The target was Aste57867_14969, a eukaryotic protein, possibly represented here by a single domain, and the binder was a nanobody.

Target sequence: MRQFHLLRNRYHCPTVNVEKLWSLVSEQTKTAAETSKDGKAPIIDVTKSGYFKVLGKGRLPAVPVIVKAKYFSQEAENKIKAVGGACLLTA

Starting nanobody, numbered sequentially along its chain: QVQLVETGGGLVQTGGSLRLSCKASGRTSDIRYTGWFRQAPGKERDFVAKIVIYSGLITYADSVKGRFTISRDNASNMVYLLMNNLKPEDTAVYYCAAFVISIYDGEVEEARFYWGQGTQVTVSS

A model of the two together, with the target as the first chain:
Amino acid sequence: MRQFHLLRNRYHCPTVNVEKLWSLVSEQTKTAAETSKDGKAPIIDVTKSGYFKVLGKGRLPAVPVIVKAKYFSQEAENKIKAVGGACLLTA
Amino acid sequence: QVQLVETGGGLVQTGGSLRLSCKASGRTSDIRYTGWFRQAPGKERDFVAKIVIYSGLITYADSVKGRFTISRDNASNMVYLLMNNLKPEDTAVYYCAAFVISIYDGEVEEARFYWGQGTQVTVSS
């Protein structure tokens, strides 16, 4: 039983889906991005919230965002780019 | 870096139409979206419309929905704003805008707007 537990932890990679990305920032930051006359894209660094990889489940609001993570699924990358954003890899 | 040039402004009567054009040149490969903003005298620059390059996703300000149409010619790096049913409150300097995100060696090199010099649109009653 403990041997299976160790194998399950070999690839520990906390994940977050694109639908939850905006929940990682303050409501003030979210509102500023949605109403910005400058249209500047905020940076959401998921590693600061304890996540390593961004997955593509759900819908991302049509607000440009720069997302920083260790890994991105193809679906996540496509959805981030589709709203005018970009994916930034971190160590 | 990126240069933007607007044309097509002018004087038009209420209910009339105008088509604005913007040509992007320079390092255009990092443009994430292009669009239009406007600034009336004594007011802040306001969003009008944008189009995302990757997806073609279009967004309009509520005040222009149904009257204005943004489009883009991918081959020529031209973006257009067709303005129909113009109203006096649409009177403003219209600016072409491009939002650039460039990434080099794992870091954001640039994340900023580039602006044209603007073109005047005046709608008379």

The site on the target spanned a charged loop (K37 to A41), a helix (N78 to V83) with the turn after it, and a largely hydrophobic surface including P64, I66, A86 and L88. All structures and outcomes here were computed, and none rests on a binding measurement. Each round made substitutions in the reference, the best nanobody up to that point, and was judged against it.

## Round 1: T34I

T34, in the nanobody's CDR1, had no stable contact with the target. Isoleucine there was predicted to boost binding, and T34I entered the reference. I34 made no lasting contact either, but the binder's L57 now packed against target V83. The effect was probably indirect, perhaps through better packing within the nanobody.

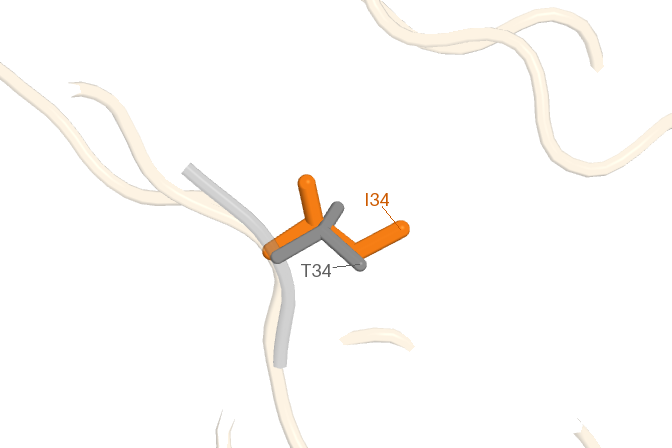
T34I, with no target residue near enough to draw; close-ups show old side chains in gray, new ones in orange and target residues in blue. The close-ups each come from a single predicted structure, whose polar contacts are dashed; some don't hold up in repeat predictions, and the text doesn't count them.

## Round 2: Y33F+S55G

Y33 in CDR1 rested on target P64, while S55 in CDR2 lay against target A82 and hydrogen-bonded to its backbone. Predicted binding was essentially unchanged, and the reference stayed. F33 kept the P64 contact, but G55 lost touch with the target. Binder V52 and Y54 gained packing on target A82 and N78, respectively, while binder L57 left V83, so gains and losses may have cancelled.

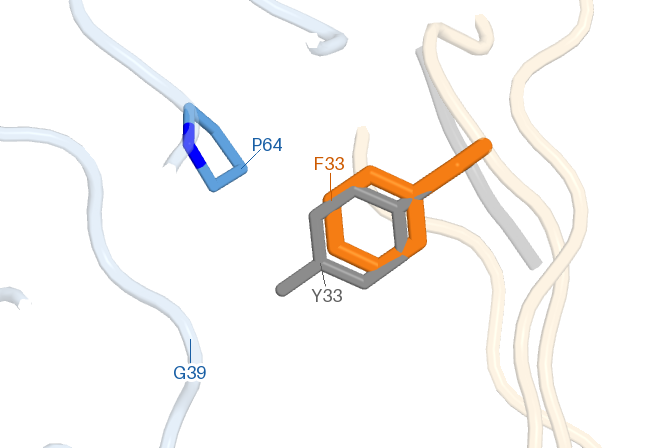
Y33F beside target G39 and P64.

## Round 3: E107H

E107 in CDR3 only grazed target L88. Histidine made no appreciable difference to predicted binding and was not adopted. It grazed L88 too, suggesting that the charge at this peripheral position mattered little.

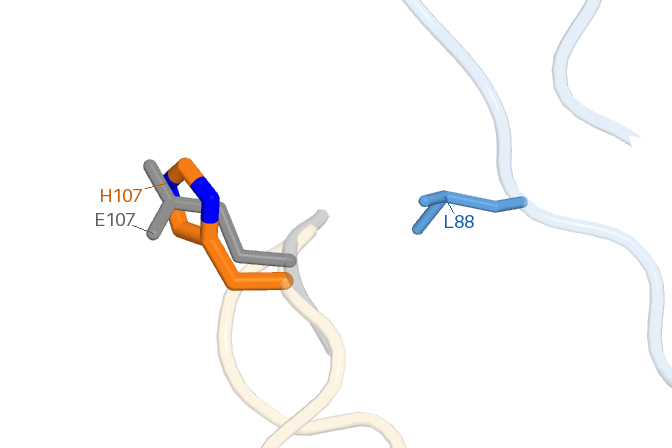
E107H near target L88.

## Round 4: S55L

Leucine replaced the serine that packed on target A82 and hydrogen-bonded to its backbone. Predicted binding held level, so S55 remained. L55 found no stable contact, but binder V52 and Y54 again added packing on target A82 and N78, which may have offset the lost bond.

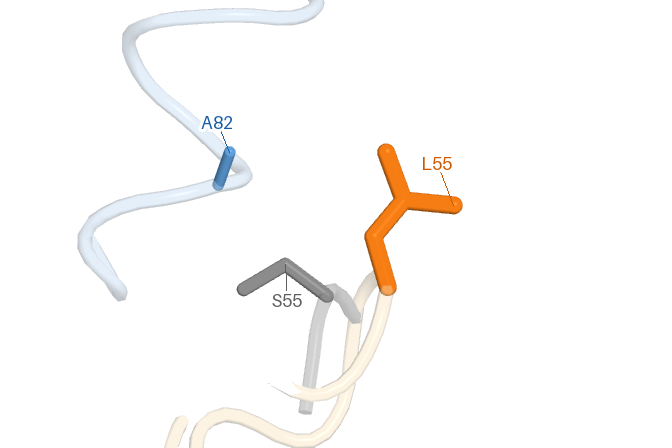
S55L next to target A82.

## Round 5: Y54K+I103L+G106H

Y54 in CDR2 hydrogen-bonded to target N78 and lay across K81 and A82. In CDR3, I103 packed on target L88, and G106 brushed L88 and L89. The combination was predicted to diminish binding sharply and was discarded. No reliable complex could be modelled. Replacing an aromatic ring with a positive charge beside target K81 was a plausible cause, but either CDR3 substitution could have contributed.

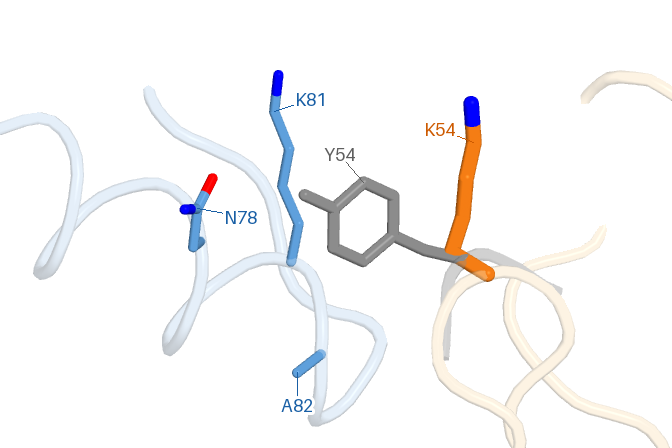
Y54K with target N78, K81 and A82.

## Round 6: I101V+V108Y+F113Y

In CDR3, I101 packed on target I66, G85 and A86, V108 on I66, and F113 on D38 and G39. These substitutions were predicted to diminish binding greatly and were dropped. The model gave no trustworthy binding arrangement. Shortening I101 while enlarging V108 may have spoiled the fit around target I66, though no substitution was tested alone.

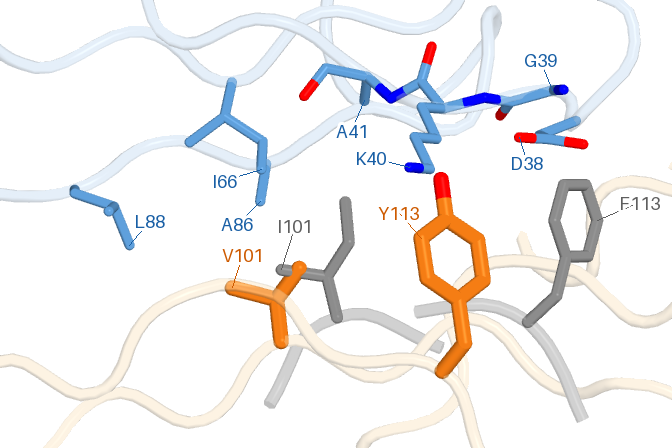
F113Y and I101V among target D38, G39, K40, A41, I66, A86 and L88.

## Round 7: L57A

L57 in CDR2 packed against target V83. Trimming it to alanine was predicted to diminish binding, so leucine stayed. A57 merely skimmed target A82, and its methyl group was presumably too short to cover the hydrophobic V83.

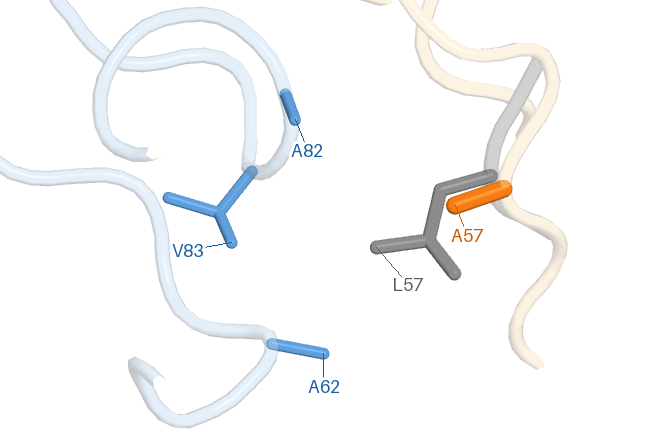
L57A near target A62, A82 and V83.

## Round 8: S55Y

Tyrosine took the place of S55, the hydrogen-bond partner of the target's A82 backbone. This was predicted to diminish binding and was not kept. Y55 only brushed target N78 and A82, and although binder Y54 gained packing on N78, binder L57 lost V83. Glycine and leucine had also given up the hydrogen bond, so the likelier problem was a bulky ring unsettling CDR2.

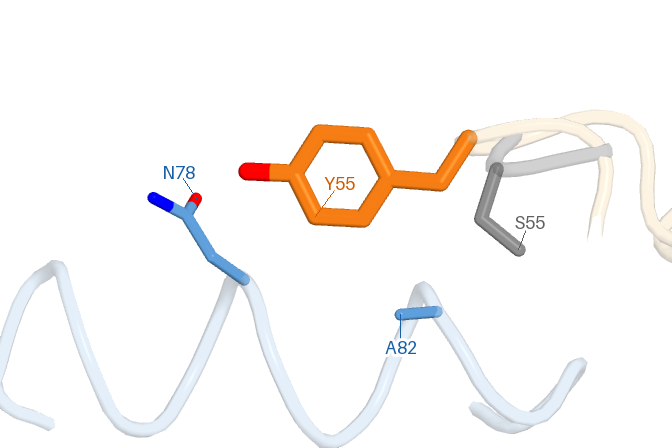
S55Y alongside target N78 and A82.

## Round 9: F99N+A111N

In CDR3, F99 packed on target G39, K40 and A41, while A111 scarcely reached I66. The paired asparagines were predicted to boost binding, and both joined the reference. N99 hydrogen-bonded to the backbone of target G39. N111 did the same at A41 and packed on K40 and I66, while binder I101 lost its contact with target G85. Small amides probably suited the loop's exposed backbone, though the credit could not be divided between them.

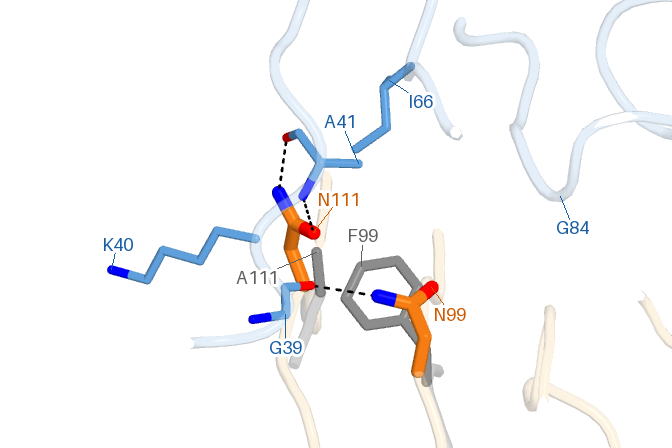
F99N and A111N with target G39, K40, A41, I66 and G84.

## Round 10: L57Y+V108N

L57 now packed on target A62 as well as V83, and V108 sat against target I66. The pair was predicted to diminish binding severely and was set aside. The nanobody could not be placed with confidence. Both substitutions put polar groups where aliphatic side chains had met hydrophobic surface, so either could have been responsible.

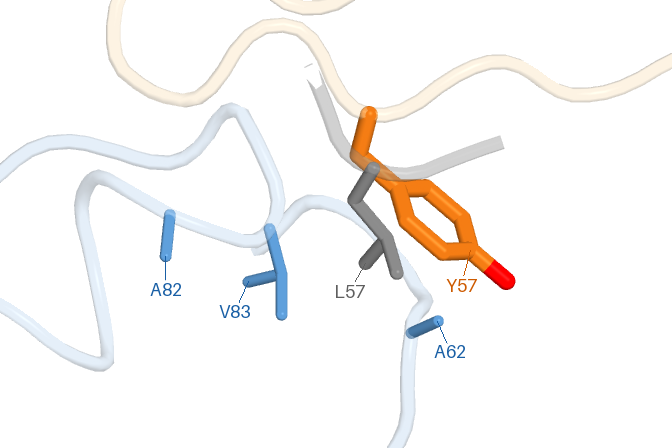
L57Y facing target A62, A82 and V83.

## Round 11: V52T+I103Y

V52 in CDR2 packed on target V83 and G84, and I103 on target L88. Together, the substitutions were predicted to diminish binding markedly, and neither was retained. No dependable pose emerged. Threonine may have brought an unpaired hydroxyl into a nonpolar contact, or tyrosine may have been too large beside L88.

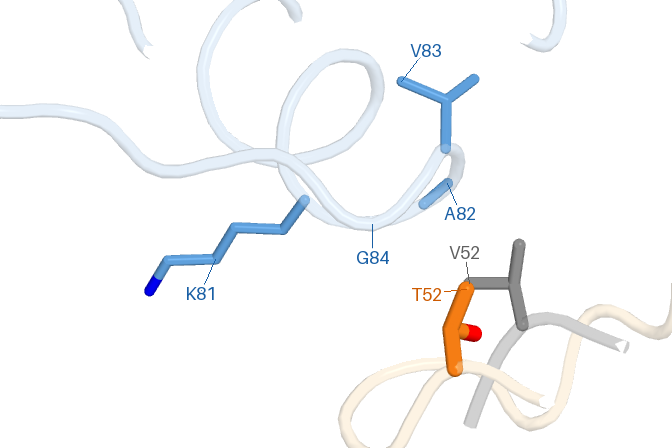
V52T against target K81, A82, V83 and G84.

## Round 12: V52I+N99F+N111P

V52 lay on target V83 and G84, while N99 and N111 hydrogen-bonded to the backbone of target G39 and A41, with N111 also packing on K40 and I66. This set was predicted to diminish binding heavily and was discarded. I52 kept the valine's contacts, but binder L57 lost target A62 and V83. F99 packed on target G39 and P64, and P111 hardly touched A41 and I66. The loss of the asparagines' hydrogen bonds fitted round 9 as an explanation, although a CDR2 disturbance may have added to it.

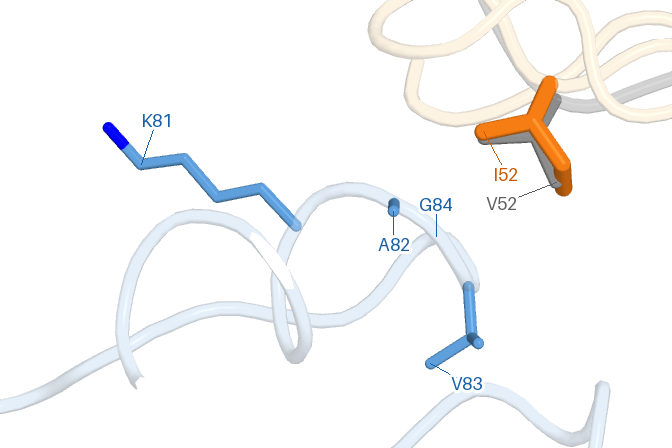
V52I beside target K81, A82, V83 and G84.

## Round 13: F113N

F113 packed along target K37, D38 and G39, and its backbone hydrogen-bonded to that of D38. Asparagine left predicted binding much as it was, and the reference stood. N113 kept the backbone bond and the packing on D38, suggesting that the aromatic ring was dispensable.

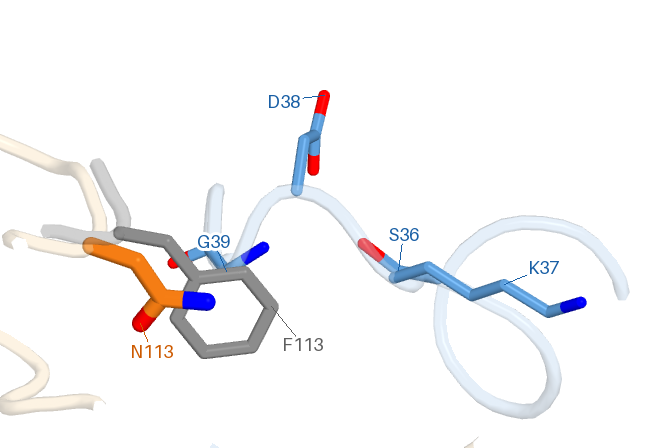
F113N along target S36, K37, D38 and G39.

## Round 14: Y104R+E107H+F113N

In CDR3, Y104 had no lasting target contact, E107 grazed target L88, and F113 lay along target K37 to G39, backbone-bonded to D38. The trio was predicted to boost binding and became the reference. R104 remained out of steady contact, and H107 still only grazed L88. N113 held on to D38 and added a hydrogen bond to the backbone of target K37. Since E107H and F113N had each been neutral alone, the gain may have come from Y104R or from the combination, which the contacts could not resolve.

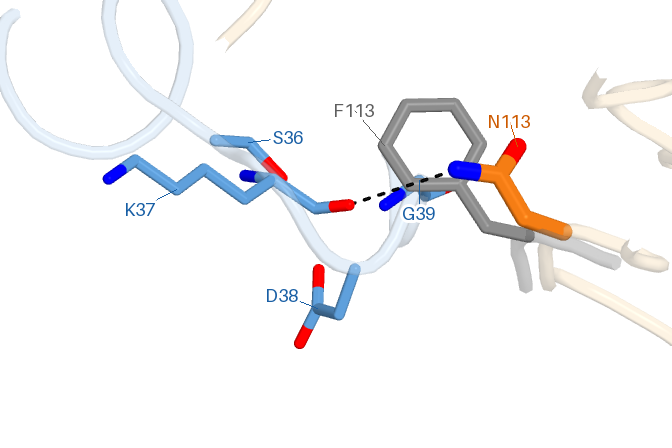
F113N with target S36, K37, D38 and G39.

## Round 15: Y54Q+R112N

Y54 hydrogen-bonded to target N78 and packed on N78, K81 and A82, while R112 in CDR3 lightly touched target D38 and G39. The pair was predicted to diminish binding steeply and was dropped. Q54 kept only K81, and N112 barely reached target K40. Binder N111 picked up packing on target I66, but I101 lost target A86 and N113 lost its hydrogen bonds to K37 and D38. As in round 5, removing the tyrosine was a plausible cause, though R112N may have disturbed its neighbor N113.

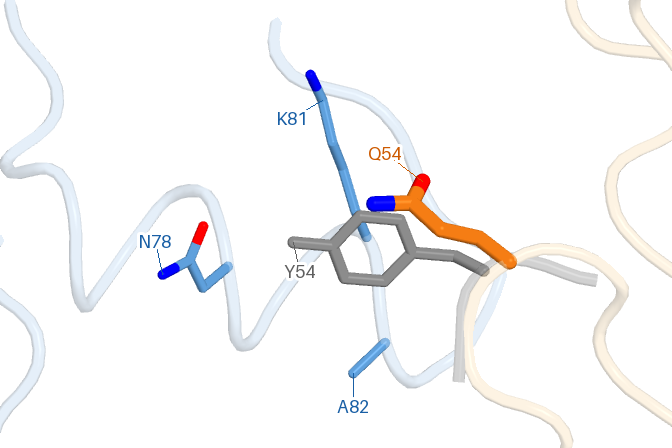
Y54Q against target N78, K81 and A82.

## Round 16: K50L+S55M

K50 in CDR2 just reached target P64, and S55 packed on target A82 and hydrogen-bonded to its backbone. These substitutions were predicted to diminish binding drastically and were not adopted. No credible pose was found. The similarly sized leucine had been tolerated at position 55, which cast suspicion on K50L, but the lysine's faint contact did not explain so large a loss.

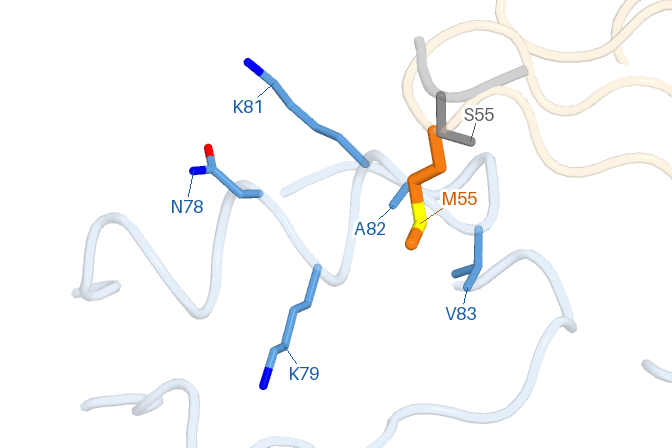
S55M, with the variant overlaid on the earlier design's pose, near target N78, K79, K81, A82 and V83.

## What the predictions favored

The best design came from round 14 and carried T34I+F99N+Y104R+E107H+A111N+F113N. It was predicted to bind far better than the starting nanobody, with a confidently modelled interface.

Final sequence: QVQLVETGGGLVQTGGSLRLSCKASGRTSDIRYIGWFRQAPGKERDFVAKIVIYSGLITYADSVKGRFTISRDNASNMVYLLMNNLKPEDTAVYYCAANVISIRDGHVEENRNYWGQGTQVTVSS

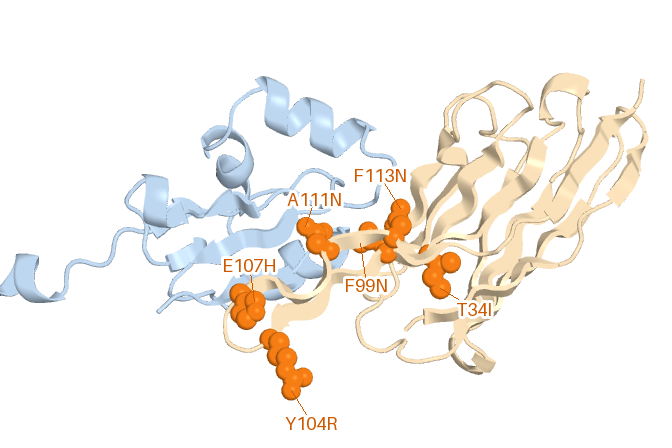
The final complex, with the target in pale blue, the binder in pale orange and side chains that differ from the start as orange spheres.

Along the target's K37 to A41 loop, the predictions favored small polar side chains that could bond to backbone, as the binder's N99, N111 and N113 did. Framework E44 and D46 formed salt bridges with target K37, though neither was varied. On the hydrophobic surfaces, the best design kept medium-sized aliphatic residues: binder V52 and L57 on target V83, I101 and V108 on I66, and I103 on L88. At the target helix, it kept the ring and hydroxyl of binder Y54 against N78, K81 and A82. Binder position 107 was permissive, and isoleucine was preferred to threonine at 34, away from the interface.

The clearest substitutions to avoid were alanine at binder position 57 and tyrosine at 55. On evidence from combined substitutions only, the predictions also argued against replacing Y54, K50 or the asparagines at 99 and 111, and against putting polar or bulky groups in place of the aliphatic side chains that covered target I66, V83 and L88.